# Fitting a nanobody to a strand of a DUF1883 protein

An exposed protein strand poses two chemical problems: its backbone needs hydrogen-bond partners, and its side chains need compatible neighbours. On this target, a DUF1883 domain-containing protein, those side chains mix acidic groups with aromatic rings. All structures and binding effects here are computed rather than measured, and may be mistaken.

Target sequence: MSEKSFVEYAWDFLERGSVLVVTLSGPANLRLMDPENFAAYQDGEQHKFHGGLARRAPYRIKVPRSGPWYLAIDLDGLGTRGVRHSVDVQEPVKFEP

Starting nanobody: EVQLVESGGGLVQPGRSLTLSCAASGFTFEFAYMGWYRQAPGKQRELVALINNRRIDYADSVKGRFTISRDNAKNSIYLQMNSLRPEDTALYYCAKIVKYVNGDYNGGKYYWGQGTQVTVSS

This is the structural model for those sequences.
Amino acid sequence: MSEKSFVEYAWDFLERGSVLVVTLSGPANLRLMDPENFAAYQDGEQHKFHGGLARRAPYRIKVPRSGPWYLAIDLDGLGTRGVRHSVDVQEPVKFEP
Amino acid sequence: EVQLVESGGGLVQPGRSLTLSCAASGFTFEFAYMGWYRQAPGKQRELVALINNRRIDYADSVKGRFTISRDNAKNSIYLQMNSLRPEDTALYYCAKIVKYVNGDYNGGKYYWGQGTQVTVSS
Repeated sequence: MSEKSFVEYAWDFLERGSVLVVTLSGPANLRLMDPENFAAYQDGEQHKFHGGLARRAPYRIKVPRSGPWYLAIDLDGLGTRGVRHSVDVQEPVKFEP
Repeated sequence: EVQLVESGGGLVQPGRSLTLSCAASGFTFEFAYMGWYRQAPGKQRELVALINNRRIDYADSVKGRFTISRDNAKNSIYLQMNSLRPEDTALYYCAKIVKYVNGDYNGGKYYWGQGTQVTVSS
């Protein structure tokens, strides 16, 4: 069985335009994925994601579509361990009338 | 309002089977992340099985013996528990998972049912 070291956050629903505000104690790769791409990521296959290497915190990721989402936090290719993390969700920005 | 109603618990002998049911209401069931958790006396509540529209995961201790399933028409999830052991004795909770953080139960957000007791005893 493949053992891929990562931290997973999963939401049953995030509204389009929500912003994930990720606080990290060090650099980490952040990958926001829909369920299909998360399954591919877990299997070590090609996948699409939003986000990237976070060198500074807080790191902000906009949710591009309403629905279920996964955020993977991994240290692949980084020389660090034990990165602390938390994620807050901000509601979509609304236009004034 | 989110409501979760578990049923199917009971007292059974080791090696026997039980099926737990959880009827859900108050949310869009098709997209829900749901699961079964259990808590034995003096122990932390622990994950048993997770299900959403793409993925099923099990705790290592129940793999091969327990099966989670979902019926969207009945807004229900089930836990088929086979080859039951005394260590499976616990209060079993249905969960609607709002936020899941693997490896960090306290970092998640959940709605819970009231639980159904499973007791496996000779």

Numbering runs sequentially along each chain, not by an antibody scheme. Each round edits the best design so far, called the template.

At the start, the binder's CDR3 loop pairs with the strand: Val98, Tyr100 and Asn102 form backbone hydrogen bonds with target Asp12, Ala10 and Glu8, respectively. Binder Arg55 makes a salt bridge with target Glu8, and binder Lys96 with target Asp12.

## Round 1

What does V98D do in CDR3?

Prediction: Computed binding goes down sharply. Binder Val98 pairs with the backbone of target Asp12, whereas the variant cannot be placed reliably. Aspartate could make the same backbone bond, so repulsion between the two acids is a plausible cause.

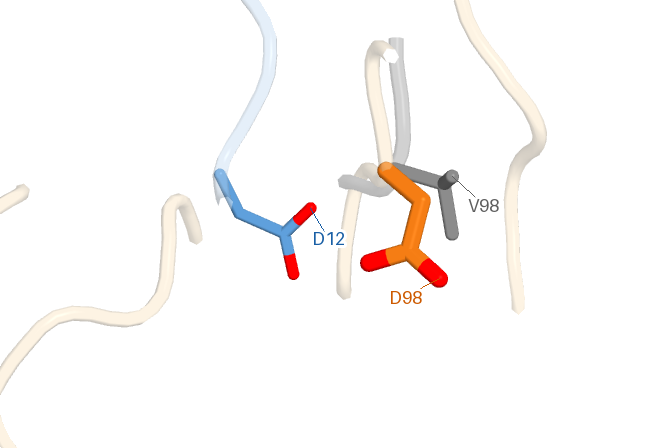
V98D is overlaid on the template's pose near target Asp12, with the old side chain gray, the new one orange and the target blue. Only one of the repeated predictions is pictured each time, with dashes for its possible hydrogen bonds; the text counts only contacts that most of the models share.

## Round 2

How does A32D/V98I/Y100R fare?

Prediction: The calculation strongly disfavors it, and no dependable pose emerges. In the template, Ala32 has no steady contact, Val98 bonds to target Asp12, and Tyr100 rests against target Glu8 and Ala10. Losing that ring may matter, but so may the added acid or the bulkier isoleucine.

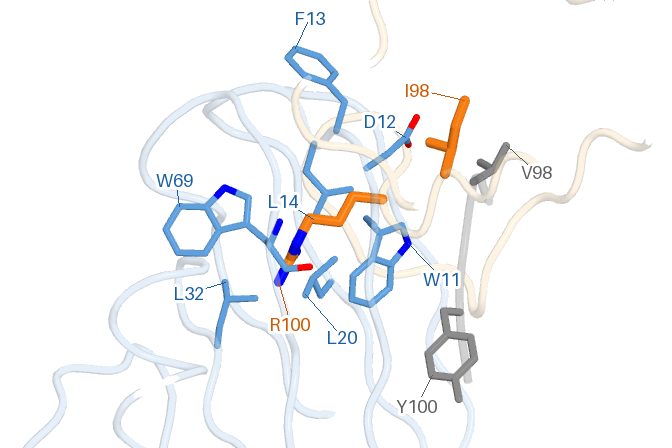
Y100R and V98I are overlaid on the template's pose, with target Trp11, Asp12 and Phe13.

## Round 3

What follows from T28N in CDR1?

Prediction: The edit is predicted to diminish binding. Binder Thr28 has no lasting contact with the target, and the variant's placement is uncertain, so the contacts do not explain the result.

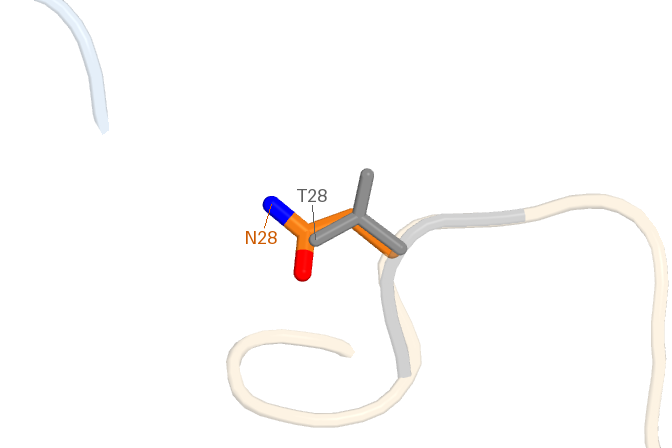
T28N is overlaid on the template's pose, with no target residue close enough to draw.

## Round 4

What is the effect of Y33W/K99D/V101T?

Prediction: Computed binding drops steeply, without a settled pose. In the template, Tyr33 touches target Ala10 and Tyr70, Lys99 lies against target Tyr9 and Trp11, and Val101 also meets Tyr9. Aspartate and threonine offer those aromatic rings less nonpolar surface, while tryptophan may crowd its neighbours. Their effects cannot be separated.

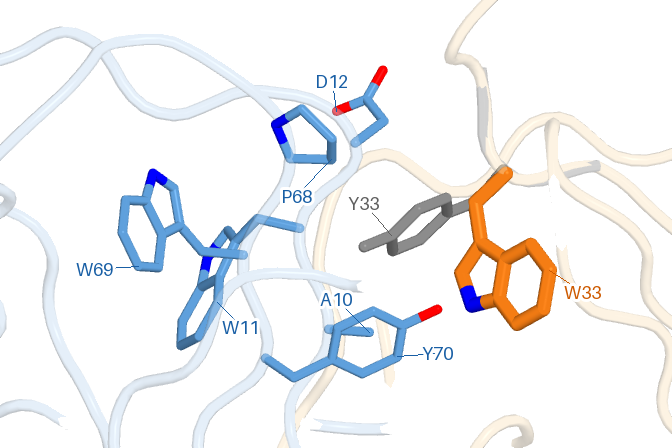
Y33W is overlaid on the template's pose beside target Ala10, Pro68 and Tyr70.

## Round 5

How does A32Y/R55F/N102Y compare with the template?

Prediction: It is heavily disfavored by the calculation, and its position is unresolved. Phenylalanine cannot reproduce binder Arg55's salt bridge with target Glu8. The tyrosines may also fit poorly, one replacing the binder's small Ala32 and the other its Asn102, which nestles against target Val7 and Glu8.

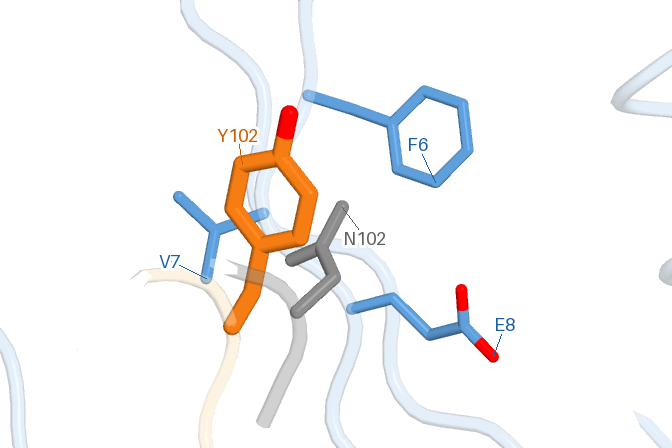
N102Y is overlaid on the template's pose near target Phe6, Val7 and Glu8.

## Round 6

What happens with Y100F/V101K/N102W?

Prediction: The combination is predicted to diminish binding greatly. The original binder residues follow the target strand from Val7 to Ala10, but the variant finds no convincing arrangement. Removing a hydroxyl while adding charge and bulk may together upset the backbone pairing.

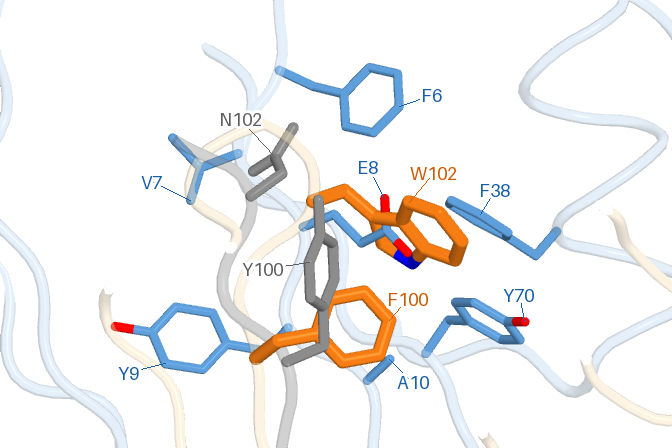
N102W and Y100F are overlaid on the template's pose along target Phe6 to Ala10.

## Round 7

What does R54Y do in CDR2?

Prediction: Computed binding goes up, and this variant becomes the template. Both arginine and tyrosine lean on target Pro35. Aromatic faces often sit well against proline rings, which may explain the preference in this pose.

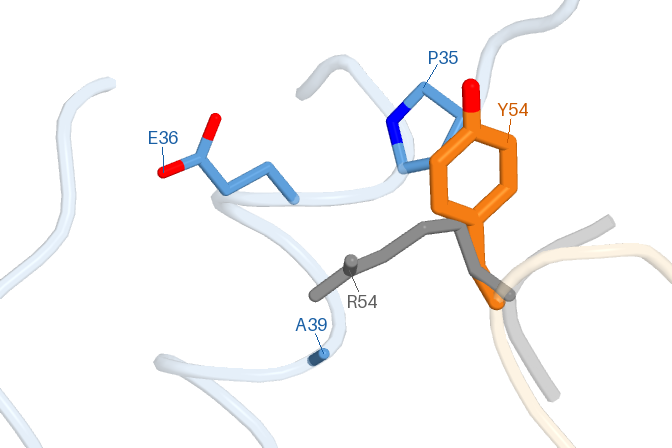
R54Y is shown with target Pro35, Glu36 and Ala39.

## Round 8

How does V98D behave with binder Tyr54 present?

Prediction: The calculation again strongly disfavors it. The template's Val98 still bonds to the backbone of target Asp12, and the variant has no trustworthy pose. This fits the repulsion suggested in round 1.

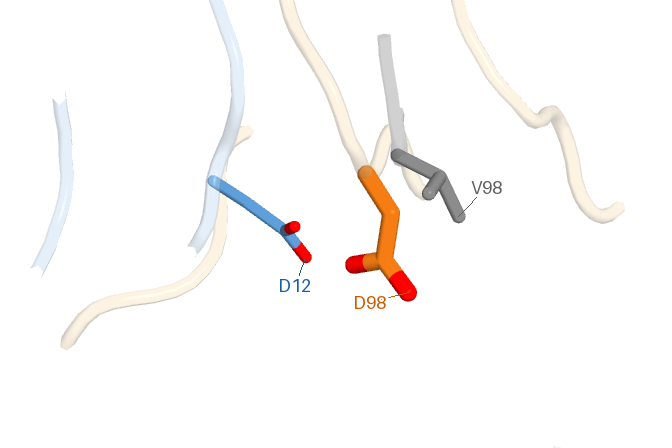
V98D is overlaid on the template's pose beside target Asp12.

## Round 9

What comes of Y54F/R55L/V98M?

Prediction: Computed binding falls a long way, leaving the placement unclear. Binder Arg55 sits near the like charge of target Lys4 but also bridges to target Glu8, and leucine may forfeit more attraction than it relieves repulsion. The other edits, facing target Pro35 and Asp12, could also contribute.

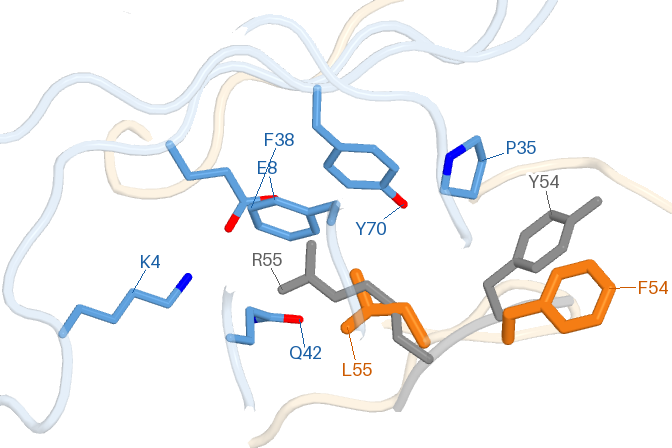
R55L and Y54F are overlaid on the template's pose with target Lys4, Glu8 and Pro35.

## Round 10

How does T28N/Y54R/K99G fare?

Prediction: It is predicted to boost binding, and all three edits enter the template. The pose shifts. Binder Asn28 now touches and hydrogen-bonds to target Asp12, where threonine had no steady contact. Binder position 54, arginine again, leaves target Pro35 for a helix, resting on its Ala39, hydrogen-bonding to Gln42 and forming a salt bridge with Asp43.

Binder Gly99 gives up lysine's packing against target Tyr9 and Trp11 and takes over the backbone bond to target Ala10 from binder Tyr100. Binder Val98 loses its bond to target Asp12, while binder Phe31 settles against target Asp12, Pro35 and Pro68. Since T28N alone is disfavored in round 3, glycine's flexibility may permit a realignment that makes the asparagine useful.

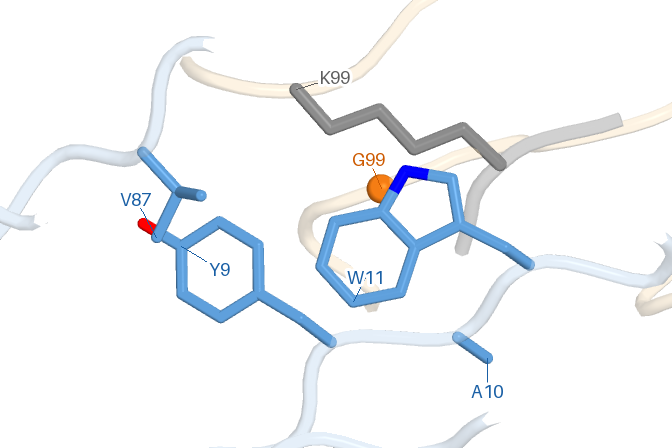
K99G is shown with target Tyr9, Ala10, Trp11 and Val87.

## Round 11

What is the effect of F31I/Y33G/R54N?

Prediction: Computed binding goes far down, and no pose is well supported. The binder loses the Phe31 ring and the Tyr33 ring, which in this template touches target Ala10 and hydrogen-bonds to Glu8. Asparagine also cannot keep arginine's salt bridge with target Asp43. Any of these losses could matter.

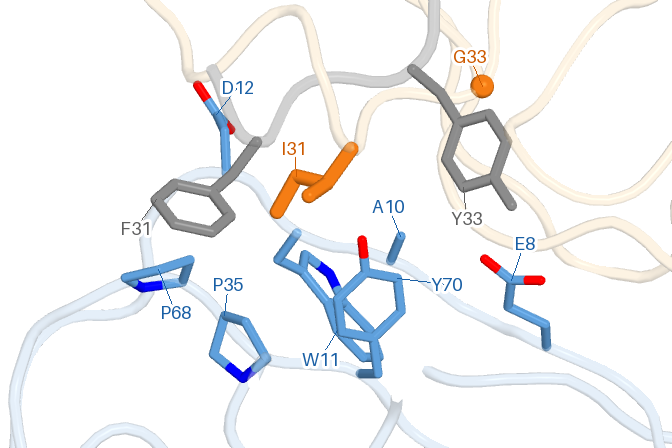
F31I and Y33G are shown with target Glu8, Ala10, Asp12, Pro35 and Pro68.

## Round 12

What does R54K change?

Prediction: The edit is disfavored by the calculation. Binder Arg54 engages target Ala39, Gln42 and Asp43, whereas lysine only grazes Ala39. Positive charge alone seems insufficient, perhaps because arginine's longer reach and branched tip let it serve both polar partners.

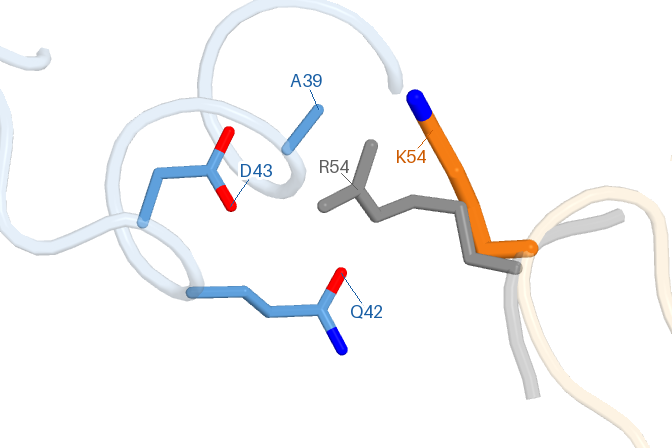
R54K is shown with target Ala39, Gln42 and Asp43.

## Round 13

What happens with E30G/Y33R/I56T?

Prediction: These edits are predicted to diminish binding severely. Binder Arg33 forms a salt bridge with target Glu8 in place of tyrosine's hydrogen bond and packing, and binder Arg54 loses its bond to target Gln42. Binder positions 30 and 56 lack steady contacts before and after. The new charge pair apparently cannot offset the other changes.

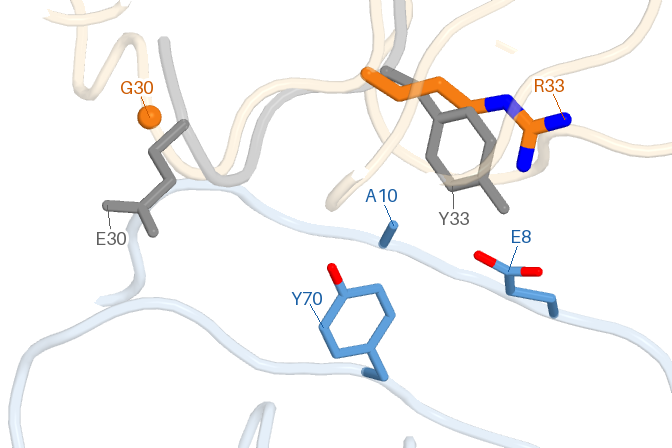
Y33R and E30G are shown with target Glu8, Ala10 and Tyr70.

## Round 14

How does G99Q compare with the template?

Prediction: Computed binding goes down. Binder Gln99 lies against target Tyr9 and Trp11, and hydrogen-bonds to Trp11 and the backbone of target Val87. However, the pose shifts: the backbone bond to target Ala10 returns to binder Tyr100, and binder Asn28 loses its hold on target Asp12. The local gains seem to cost the alignment that serves CDR1.

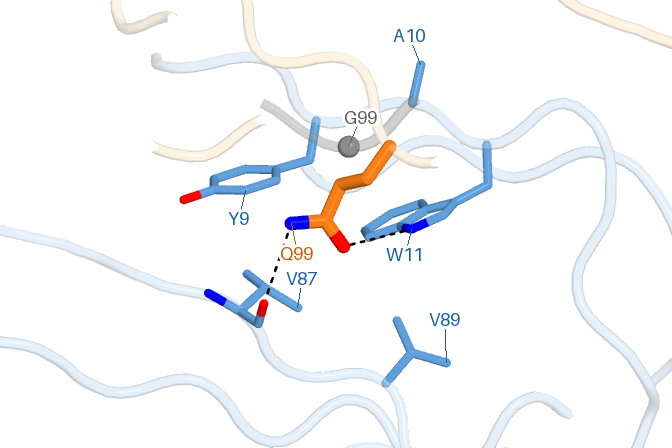
G99Q is shown with target Tyr9, Ala10, Trp11 and Val87.

## Round 15

What does Y33E do in CDR1?

Prediction: It is strongly disfavored by the calculation, with no reliable placement. Glutamate removes the ring that covers target Glu8 and Ala10, and probably brings a repelling negative charge close to Glu8.

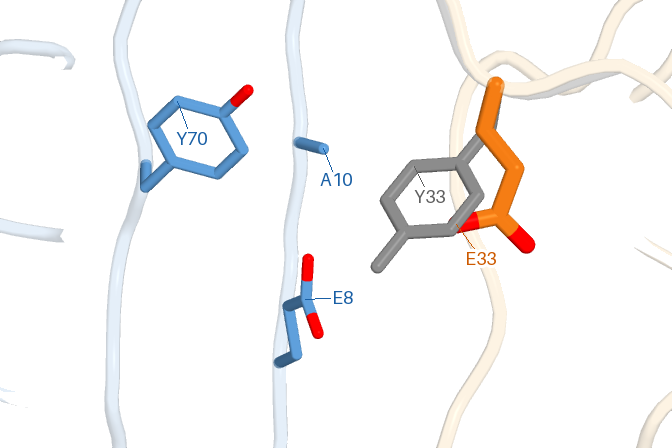
Y33E is overlaid on the template's pose near target Glu8, Ala10 and Tyr70.

## Round 16

What does Y33R do on its own?

Prediction: Computed binding falls sharply. Binder Arg33 keeps none of tyrosine's steady contacts, and binder Arg55 loses its salt bridge with target Glu8. With both charges disfavored here, the position seems to suit a neutral ring that can pack and hydrogen-bond.

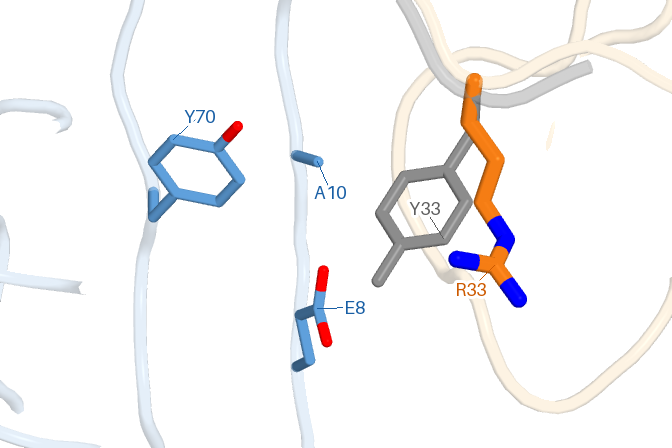
Y33R is shown with target Glu8, Ala10 and Tyr70.

## What does this target want from a binder?

The best design comes from round 10 and differs from the start by T28N/K99G. Its computed binding is far better than the start's, although the predicted interface is only moderately confident.

Final sequence: EVQLVESGGGLVQPGRSLTLSCAASGFNFEFAYMGWYRQAPGKQRELVALINNRRIDYADSVKGRFTISRDNAKNSIYLQMNSLRPEDTALYYCAKIVGYVNGDYNGGKYYWGQGTQVTVSS

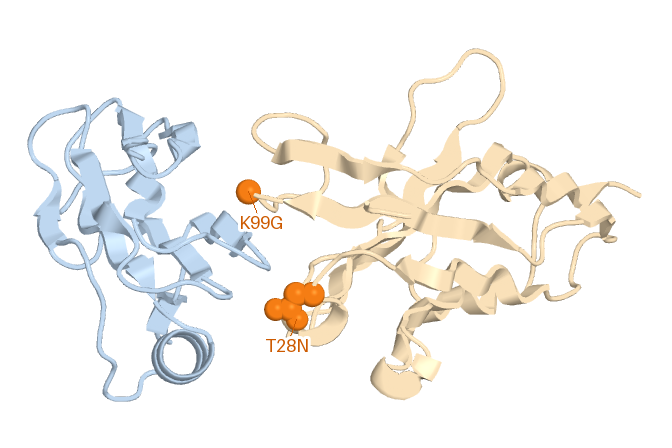
The final complex shows the target in pale blue and the binder in pale orange, with side chains that differ from the start as orange spheres.

The predictions favor backbone pairing of binder Gly99 and Val101 with target Ala10 and Glu8, with glycine apparently helping to set the alignment. Nonpolar and aromatic side chains accompany it: binder Val98 meets target Trp11, and binder Tyr100 meets target Val7, Tyr9 and His85.

They also favor partners for the target's acids: binder Asn28 and Lys96 for Asp12, binder Tyr33 and Arg55 for Glu8, and arginine rather than lysine at binder position 54 for Asp43. Binder Phe31 supplies a ring against target Pro35 and Pro68.

The calculations advise against a charge at binder position 33, glutamine at 99 and, at least in the starting pose, aspartate at 98. Extra contacts at one position can lower predicted binding when they displace others elsewhere.